The target is the DUF1840 domain-containing protein from Saezia sanguinis.

Target sequence: MTYTFKSQATGDLLMLTKPAQQILELVGKDPSKPGIIDVHEIAGAITALQKAIDAEKNRAKATPEANEAAQADMQEANIPISLEQRAWPFIEMLKAAQSAGKPVVWGV

Starting binder sequence: SSSEEEEELKKKLKERLKKYPEEVRKKVLNIARKAIEAGFSEEDRLKILLQFLFLVDLKKPEKAEVAFNIFILDAKNDPEFIKAFEKKKSSQ

Backbone model:
């Protein structure tokens, strides 16, 4: 199942269900229903995602033993994907929507 | 309704591609191939390719390619996406 995020500022952005749910919860939206990030909400949404990205990075630095194990896993198996990498296209969509004065919607 | 929307998306994609260097066009072909192999519908593939070009316009084609590879990896590991693809294929 995929989410389709739409904005008049950009083309459609598809996401798989689990990453989309994670991102929407971080920005304070209910992923189970059609929704909107209105123009005045976009700055807060970007800030919330950036804070979560920074928190993930700081946790990795504060636990070198866990970070060492994660690095070993990256070398031997599929590399774990960071929140920053997953969220980047959505953050860019939000920035473009903000600049154009247009909302971002899904489930419509 | 999906057939007419798909034709409009195809026209948009073809027009956009004319404006890009061959390097970007080659990346688009590779992304299209990977999206087919991963089981995306034609309509969804067109949306993926148009989003890739949006990210290229930000002068970050390498990051755009990484974002697509992550999206493909997520699709490969999502059982509900795989199940939905098999259902669509059998109904078409």
């Amino acid at each position: 199942m995929t989410y389709t995020f739409k904005s008049q500022a950009t083309g459609d952005l598809l996401m798989l269900t689990k990453p989309a749910q994670q991102i929407l919860e971080l920005v304070g939206k209910d992923p189970s229903k059609p929704g909107i990030i209105d123009v005045h909400e976009i700055a807060g949404a970007i800030t919330a995602l950036q804070k979560a990205i920074d928190a993930e990075k700081n946790r990795a630095k504060a636990t070198p033993e866990a970070n060492e194990a994660a690095q070993a896993d990256m070398q031997e198996a599929n590399i774990p994907i960071s929140l920053e990498q997953r969220a980047w296209p959505f953050i860019e969509m939000l920035k473009a929507a903000q600049s154009a004065g247009k909302p971002v919607v899904w489930g419509v | 309704s999906s057939s007419e929307e798909e034709e409009e998306l195809k026209k948009k994609l073809k027009e956009r591609l004319k404006k890009y260097p061959e390097e970007v066009r080659k990346k688009v072909l590779n992304i299209a191939r990977k999206a087919i192999e991963a089981g995306f519908s034609e309509e969804d593939r067109l949306k993926i390719l148009l989003q890739f070009l949006f990210l290229v316009d930000l002068k970050k084609p390498e990051k755009a390619e990484v974002a697509f590879n992550i999206f493909i990896l997520d699709a490969k590991n999502d059982p509900e996406f795989i199940k939905a693809f098999e259902k669509k294929k059998s109904s078409q």

All structures and binding outcomes here are computed predictions, and none has been measured at the bench.

## Mutant 1: positions 58 and 80

The starting binder is the first reference. The swaps are L to Y at position 58, in helix 3, and E to L at position 80, in helix 5. L58 rests against target E92, while E80 only grazes target M1.

The mutant is inferior by the score, and both swaps are dropped. Y58 meets target A96 instead of E92, and L80 settles against M1. The tyrosine may fit poorly, but its effect cannot be separated from that of removing a surface charge.

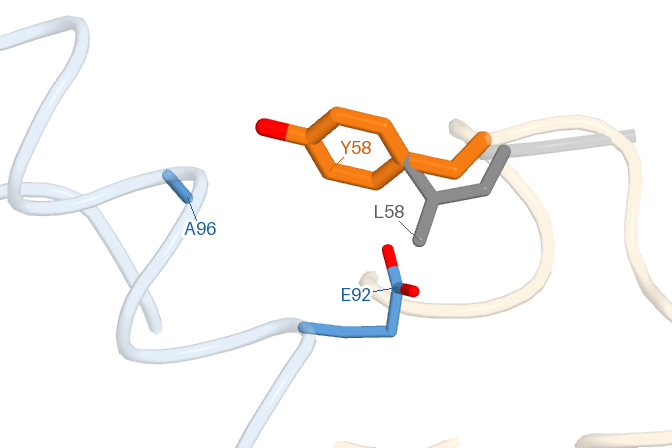
L to Y at binder position 58 with target E92 and A96, showing the old side chain in gray, the new one in orange and target residues in blue. Throughout, dashed lines are the polar contacts of just the one model drawn; some don't hold up in repeat predictions, and the text doesn't count them.

## Mutant 2: position 55

L becomes M at position 55, in helix 3. The leucine lies against W88, P89 and E92 on a target helix.

The swap is predicted to be neutral and is not kept. M55 retains W88 and P89 but loses E92. A flexible hydrophobic chain probably covers those two rings about as well as leucine does.

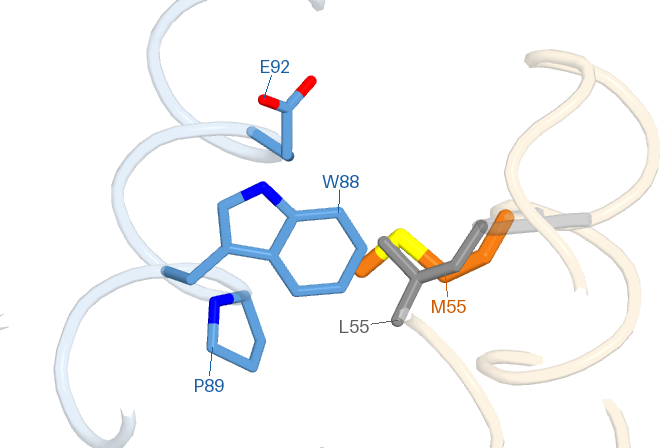
L to M at binder position 55, with target W88, P89 and E92.

## Mutant 3: positions 44 and 48

Helix 3 takes D to F at position 44 and I to L at position 48. Both original residues contact L14 on a target strand.

Together the swaps are predicted to impair binding, so the reference stands. F44 touches target T2 and L14, while L48 hardly reaches L14. Binder Q51 gains a hydrogen bond to the L14 backbone, but binder K47 loses its salt bridge to target D12. The bulky ring may shift the helix along the strand, though neither swap is isolated here.

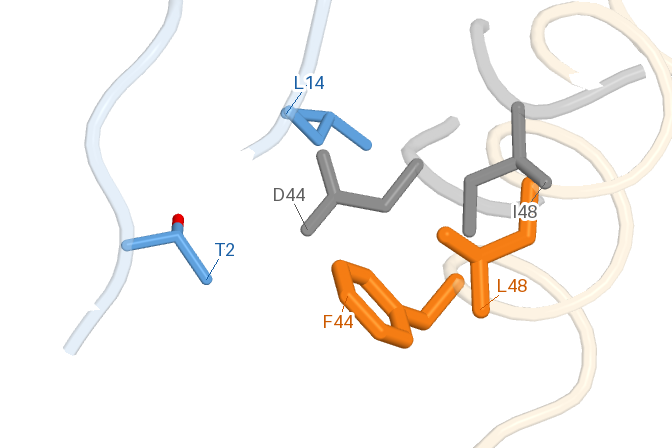
D to F at binder position 44 and I to L at 48, with target T2 and L14.

## Mutant 4: position 75

The swap is A to V at position 75, in helix 4, where the alanine sits against target L16.

The score is essentially unchanged, and alanine stays. V75 also contacts L16, suggesting room for a little more bulk but no reward for it.

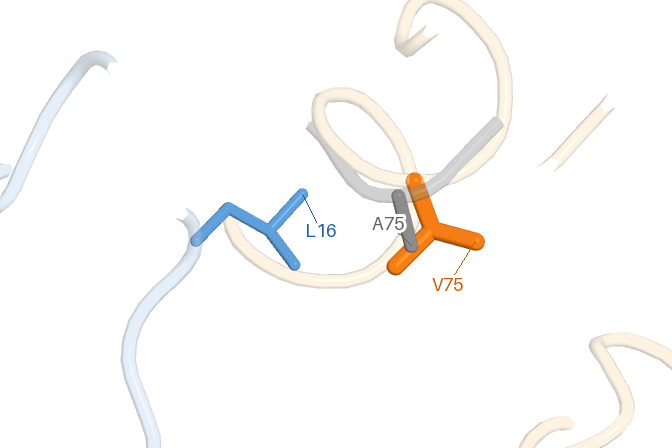
A to V at binder position 75, with target L16.

## Mutant 5: positions 55 and 82

This mutant combines L to F at position 55 with I to V at position 82, in helix 5. L55 touches target W88, P89 and E92; I82 has no lasting target contact.

The pair is predicted to improve binding and becomes the reference. F55 keeps the same partners, V82 remains off the interface, and binder L58 loses touch with E92. An aromatic face plausibly suits the tryptophan and proline rings, although V82 could contribute through the binder's own fold.

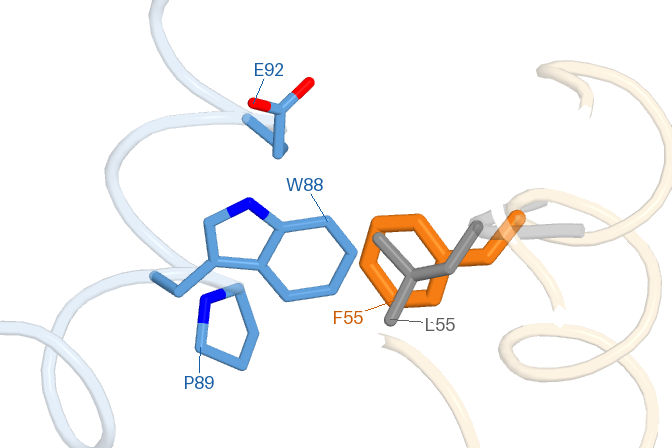
L to F at binder position 55, with target W88, P89 and E92.

## Mutant 6: position 75

A changes to L at position 75, whose methyl group contacts target L16.

This is predicted to be strongly deleterious and is discarded. L75 still meets L16, but binder D78 no longer does. Binder K47 loses its salt bridge to target D12, and binder Q51 gains a hydrogen bond to the backbone of target L14. Since valine is tolerated, the longer leucine probably overfills the space and displaces its neighbors.

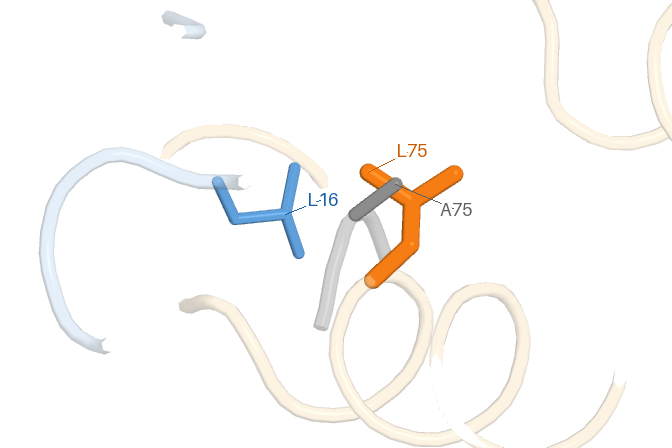
A to L at binder position 75, with target L16.

## Mutant 7: position 48

I to L at position 48 is now made alone. The isoleucine leans on target L14.

Predicted binding holds level, and the swap is not retained. L48 maintains the contact. Binder Q51 gains a hydrogen bond to the L14 backbone, while binder K47 loses both L14 and its salt bridge to target D12, changes that may offset each other. This points to F44 as the likelier problem in mutant 3, though the reference has changed since then.

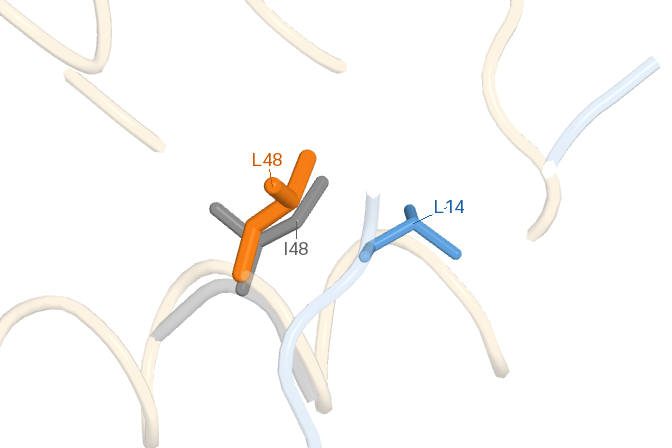
I to L at binder position 48, with target L14.

## Mutant 8: positions 66 and 74

The swaps are V to I at position 66 and D to G at position 74, both in helix 4. V66 brushes target Q85; D74 touches target L16 and forms a salt bridge with target R86.

By the score this mutant is inferior, and neither swap carries forward. I66 has no persistent target contact, G74 only skims L16, and binder D78 loses L16. Glycine removes the salt bridge and tends to destabilize helices, making it the more likely culprit.

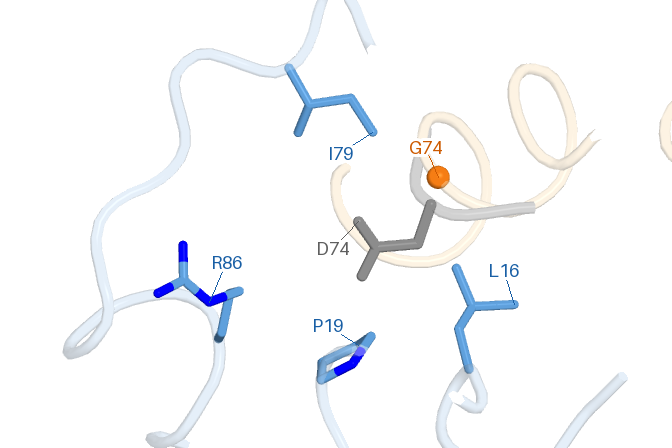
D to G at binder position 74, with target L16, P19, I79 and R86.

## Mutant 9: position 61

P is replaced by L at position 61, at the start of helix 4. The proline makes no consistent contact with the target.

The swap is predicted to be beneficial and joins the reference. L61 makes no consistent contact either, so contacts do not explain the gain. Removing proline's backbone constraint may let the helix and preceding loop settle differently.

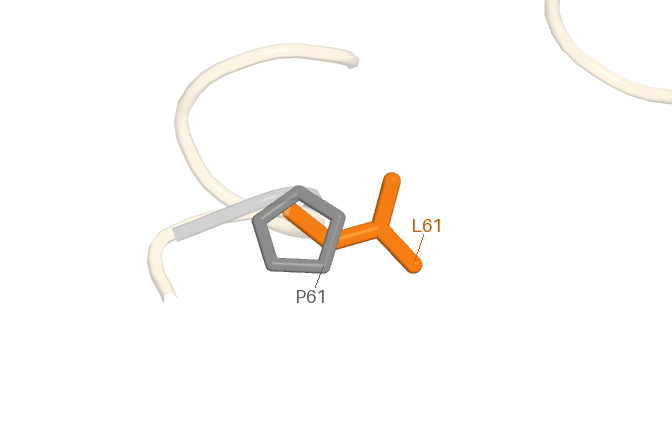
P to L at binder position 61, with no target residue close enough to draw.

## Mutant 10: positions 47 and 71

The swaps are K to R at position 47, in helix 3, and F to L at position 71, in helix 4. K47 touches target L14 and forms a salt bridge with D12, close to the target's like-charged K6. F71 covers target L14, M15 and L16.

Superior by the score, this mutant becomes the reference. R47 preserves the lysine's contacts and adds target T4, while L71 touches the strand only lightly. Binder F40 now meets L14, and binder E5 forms a salt bridge with K6 despite lying near D12. Binder K60 loses a salt bridge to target E92. Arginine's reach and the smaller leucine may together reseat the binder on the strands; neither can take sole credit.

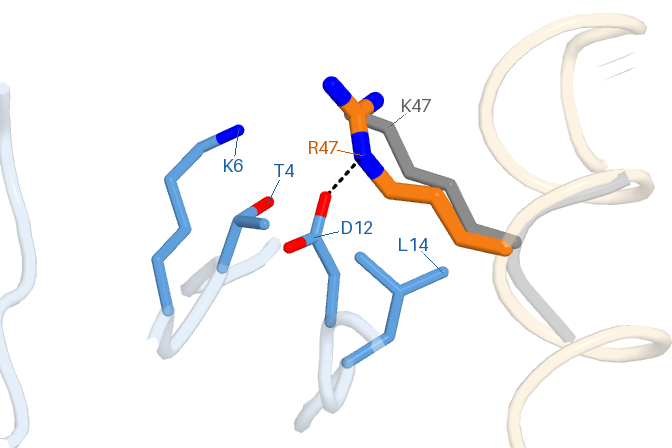
K to R at binder position 47, with target T4, K6, D12 and L14.

## Mutant 11: positions 10 and 73

K becomes R at position 10, in helix 1, and L becomes I at position 73, in helix 4. K10 is off the interface, and L73 contacts I81 in a target loop.

The predicted effect is neutral, so both are set aside. R10 stays clear of the target and I73 keeps I81, consistent with swaps that preserve charge and hydrophobicity.

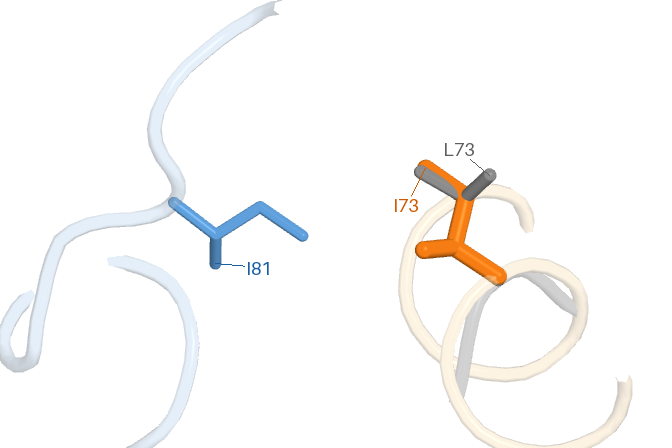
L to I at binder position 73, with target I81.

## Mutant 12: positions 34 and 88

The swaps are K to E at position 34, in helix 2, and K to R at position 88, in helix 5. Neither lysine engages the target reliably.

The mutant scores about level with the reference, which is retained. E34 and R88 also lack stable target contacts, which probably explains why even a charge reversal is tolerated.

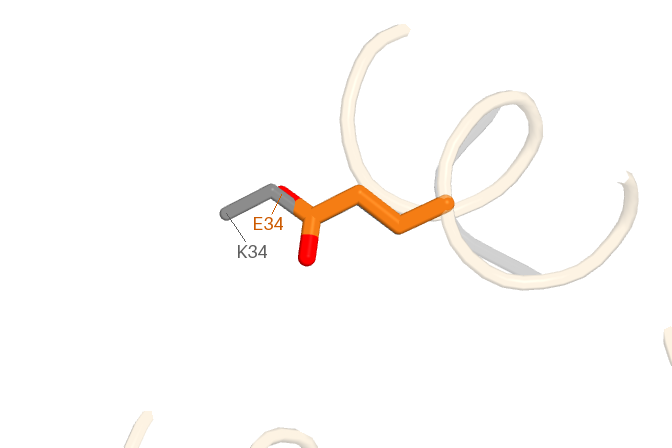
K to E at binder position 34, with no target residue close enough to draw.

## Mutant 13: positions 60 and 64

K changes to V at position 60, in the loop before helix 4, and A to R at position 64, within that helix. K60 lies against target W88, which A64 just grazes.

The pair is predicted to impair binding severely and is rejected. V60 loses W88, R64 still only grazes it, and binder Q51 loses a hydrogen bond to the backbone of target D12. Short, branched valine probably cannot replace lysine's long chain beside the ring, and arginine may add crowding.

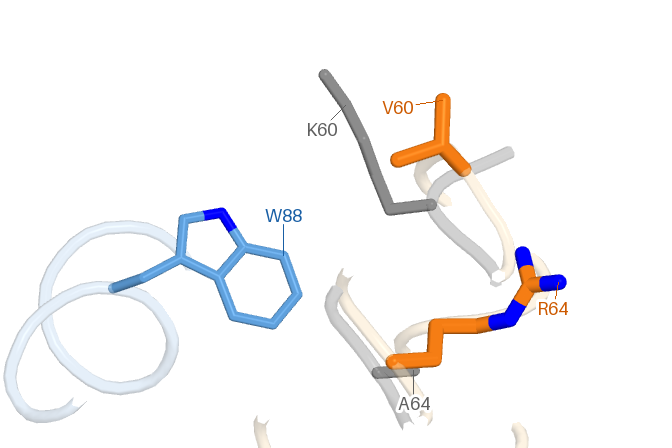
K to V at binder position 60 and A to R at 64, with target W88.

## Mutant 14: position 24

The swap is V to I at position 24, in helix 2, where valine has no regular target contact.

It is predicted to be neutral, and valine remains. I24 is likewise off the interface, and the binder seems to accommodate the extra carbon.

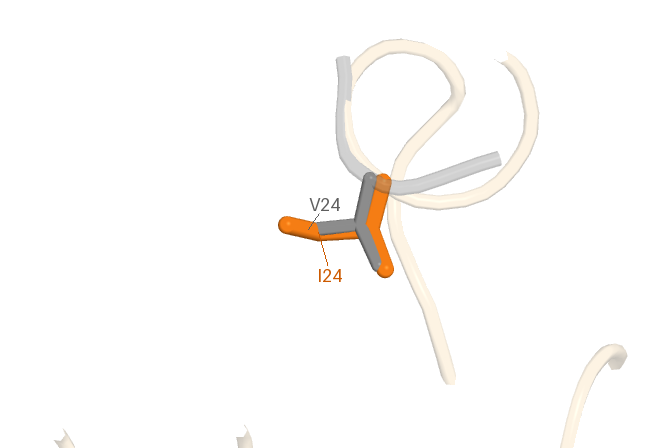
V to I at binder position 24, with no target residue close enough to draw.

## Mutant 15: positions 55 and 71

F becomes M at position 55 and L becomes R at position 71. F55 contacts target W88, P89 and E92; L71 lightly touches target L14, M15 and L16.

The combination is predicted to be deleterious and is dropped. M55 loses E92. R71 contacts L14 and L16 and donates a hydrogen bond to the L14 backbone, while binder Q51 loses its bond to the backbone of target D12. Giving up the aromatic ring, placing a charge among hydrophobic residues, or both may outweigh the new bond.

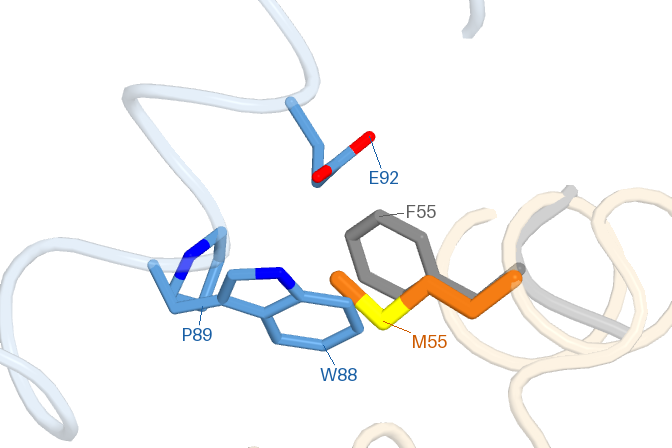
F to M at binder position 55, with target W88, P89 and E92.

## Mutant 16: positions 40 and 47

The swaps are F to H at position 40, in a loop, and R to L at position 47. Both old residues touch target L14. R47 also contacts target T4 and forms the salt bridge with D12, near K6.

The mutant is far inferior by the score, and the reference stays. The binder adopts a different pose, with H40 brushing target I79 and L47 against target I81 and R86. Losing the salt bridge and hydrophobic cover on L14 together may leave the strands poorly anchored.

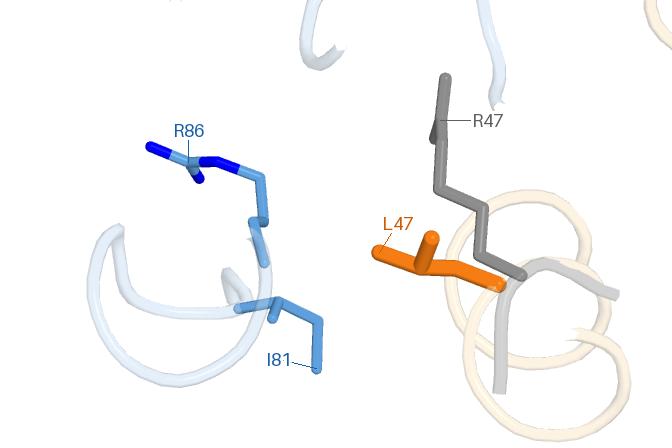
R to L at binder position 47, with the old binder laid onto the new pose and target I81 and R86 drawn.

## Mutant 17: positions 54 and 73

F changes to N at position 54, in helix 3, and L to F at position 73. F54 contacts target T10 and A96, and L73 contacts target I81.

Predicted binding is about the same, and neither swap is kept. N54 only skims target T10 and G11, while F73 maintains I81. Either the ring at 54 matters little or the new ring at 73 compensates.

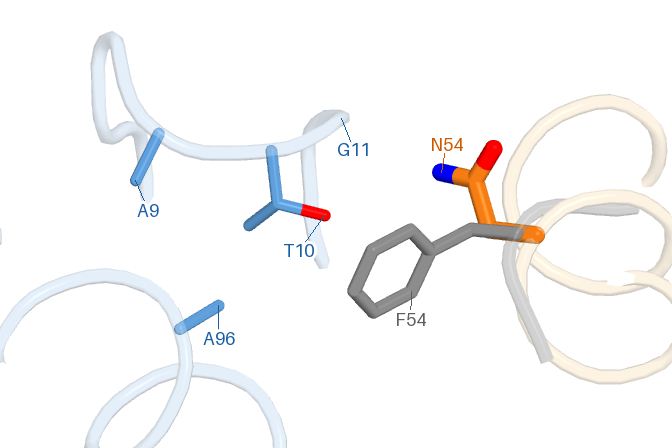
F to N at binder position 54, with target A9, T10, G11 and A96.

## The final reference

The best design is mutant 10, far superior to the start by the score and with a confidently predicted interface. It carries K to R at position 47, L to F at 55, P to L at 61, F to L at 71 and I to V at 82.

Final binder sequence: SSSEEEEELKKKLKERLKKYPEEVRKKVLNIARKAIEAGFSEEDRLRILLQFLFFVDLKKLEKAEVAFNILILDAKNDPEFVKAFEKKKSSQ

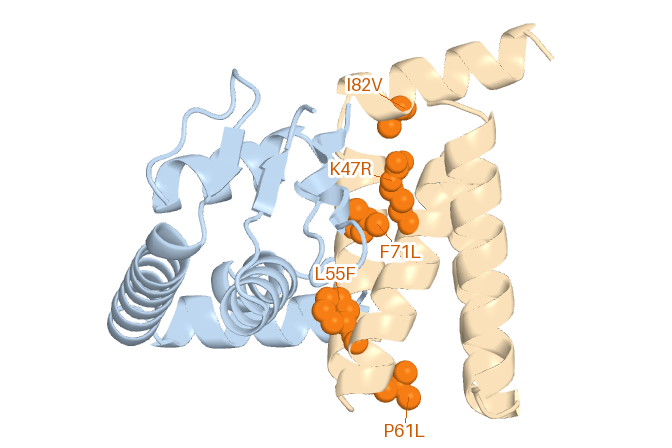
The final complex, with the target in pale blue, the binder in pale orange and side chains that differ from the start as orange spheres.

## What the target wants

Along the target's strands, the predictions favor hydrophobic cover bordered by complementary charges. Binder F40, D44, R47 and I48 surround target L14, and binder D74, D78 and F81 meet target L16. Position 47 suits a long positive side chain reaching target D12, and position 74 an acidic one facing target R86. Binder E5 pairs with target K6, and binder Q51 bonds to the D12 backbone.

On the target's helical side, the predictions favor an aromatic residue at binder position 55 against W88 and P89, with the long chain of binder K60 beside W88. Binder K63 and A67 also line W88, while binder I70 and position 73 cover target I81, the latter accepting L, I or F. Away from the interface, leucine is preferred to proline at 61.

The clearest thing to avoid is leucine at 75, where only alanine and valine fare well. Mutants that remove F40 with R47, or K60 with A64, are predicted to suffer badly. Phenylalanine at 44, tyrosine at 58, glycine at 74 and arginine at 71 also appear in disfavored mutants, though each is seen only alongside another swap.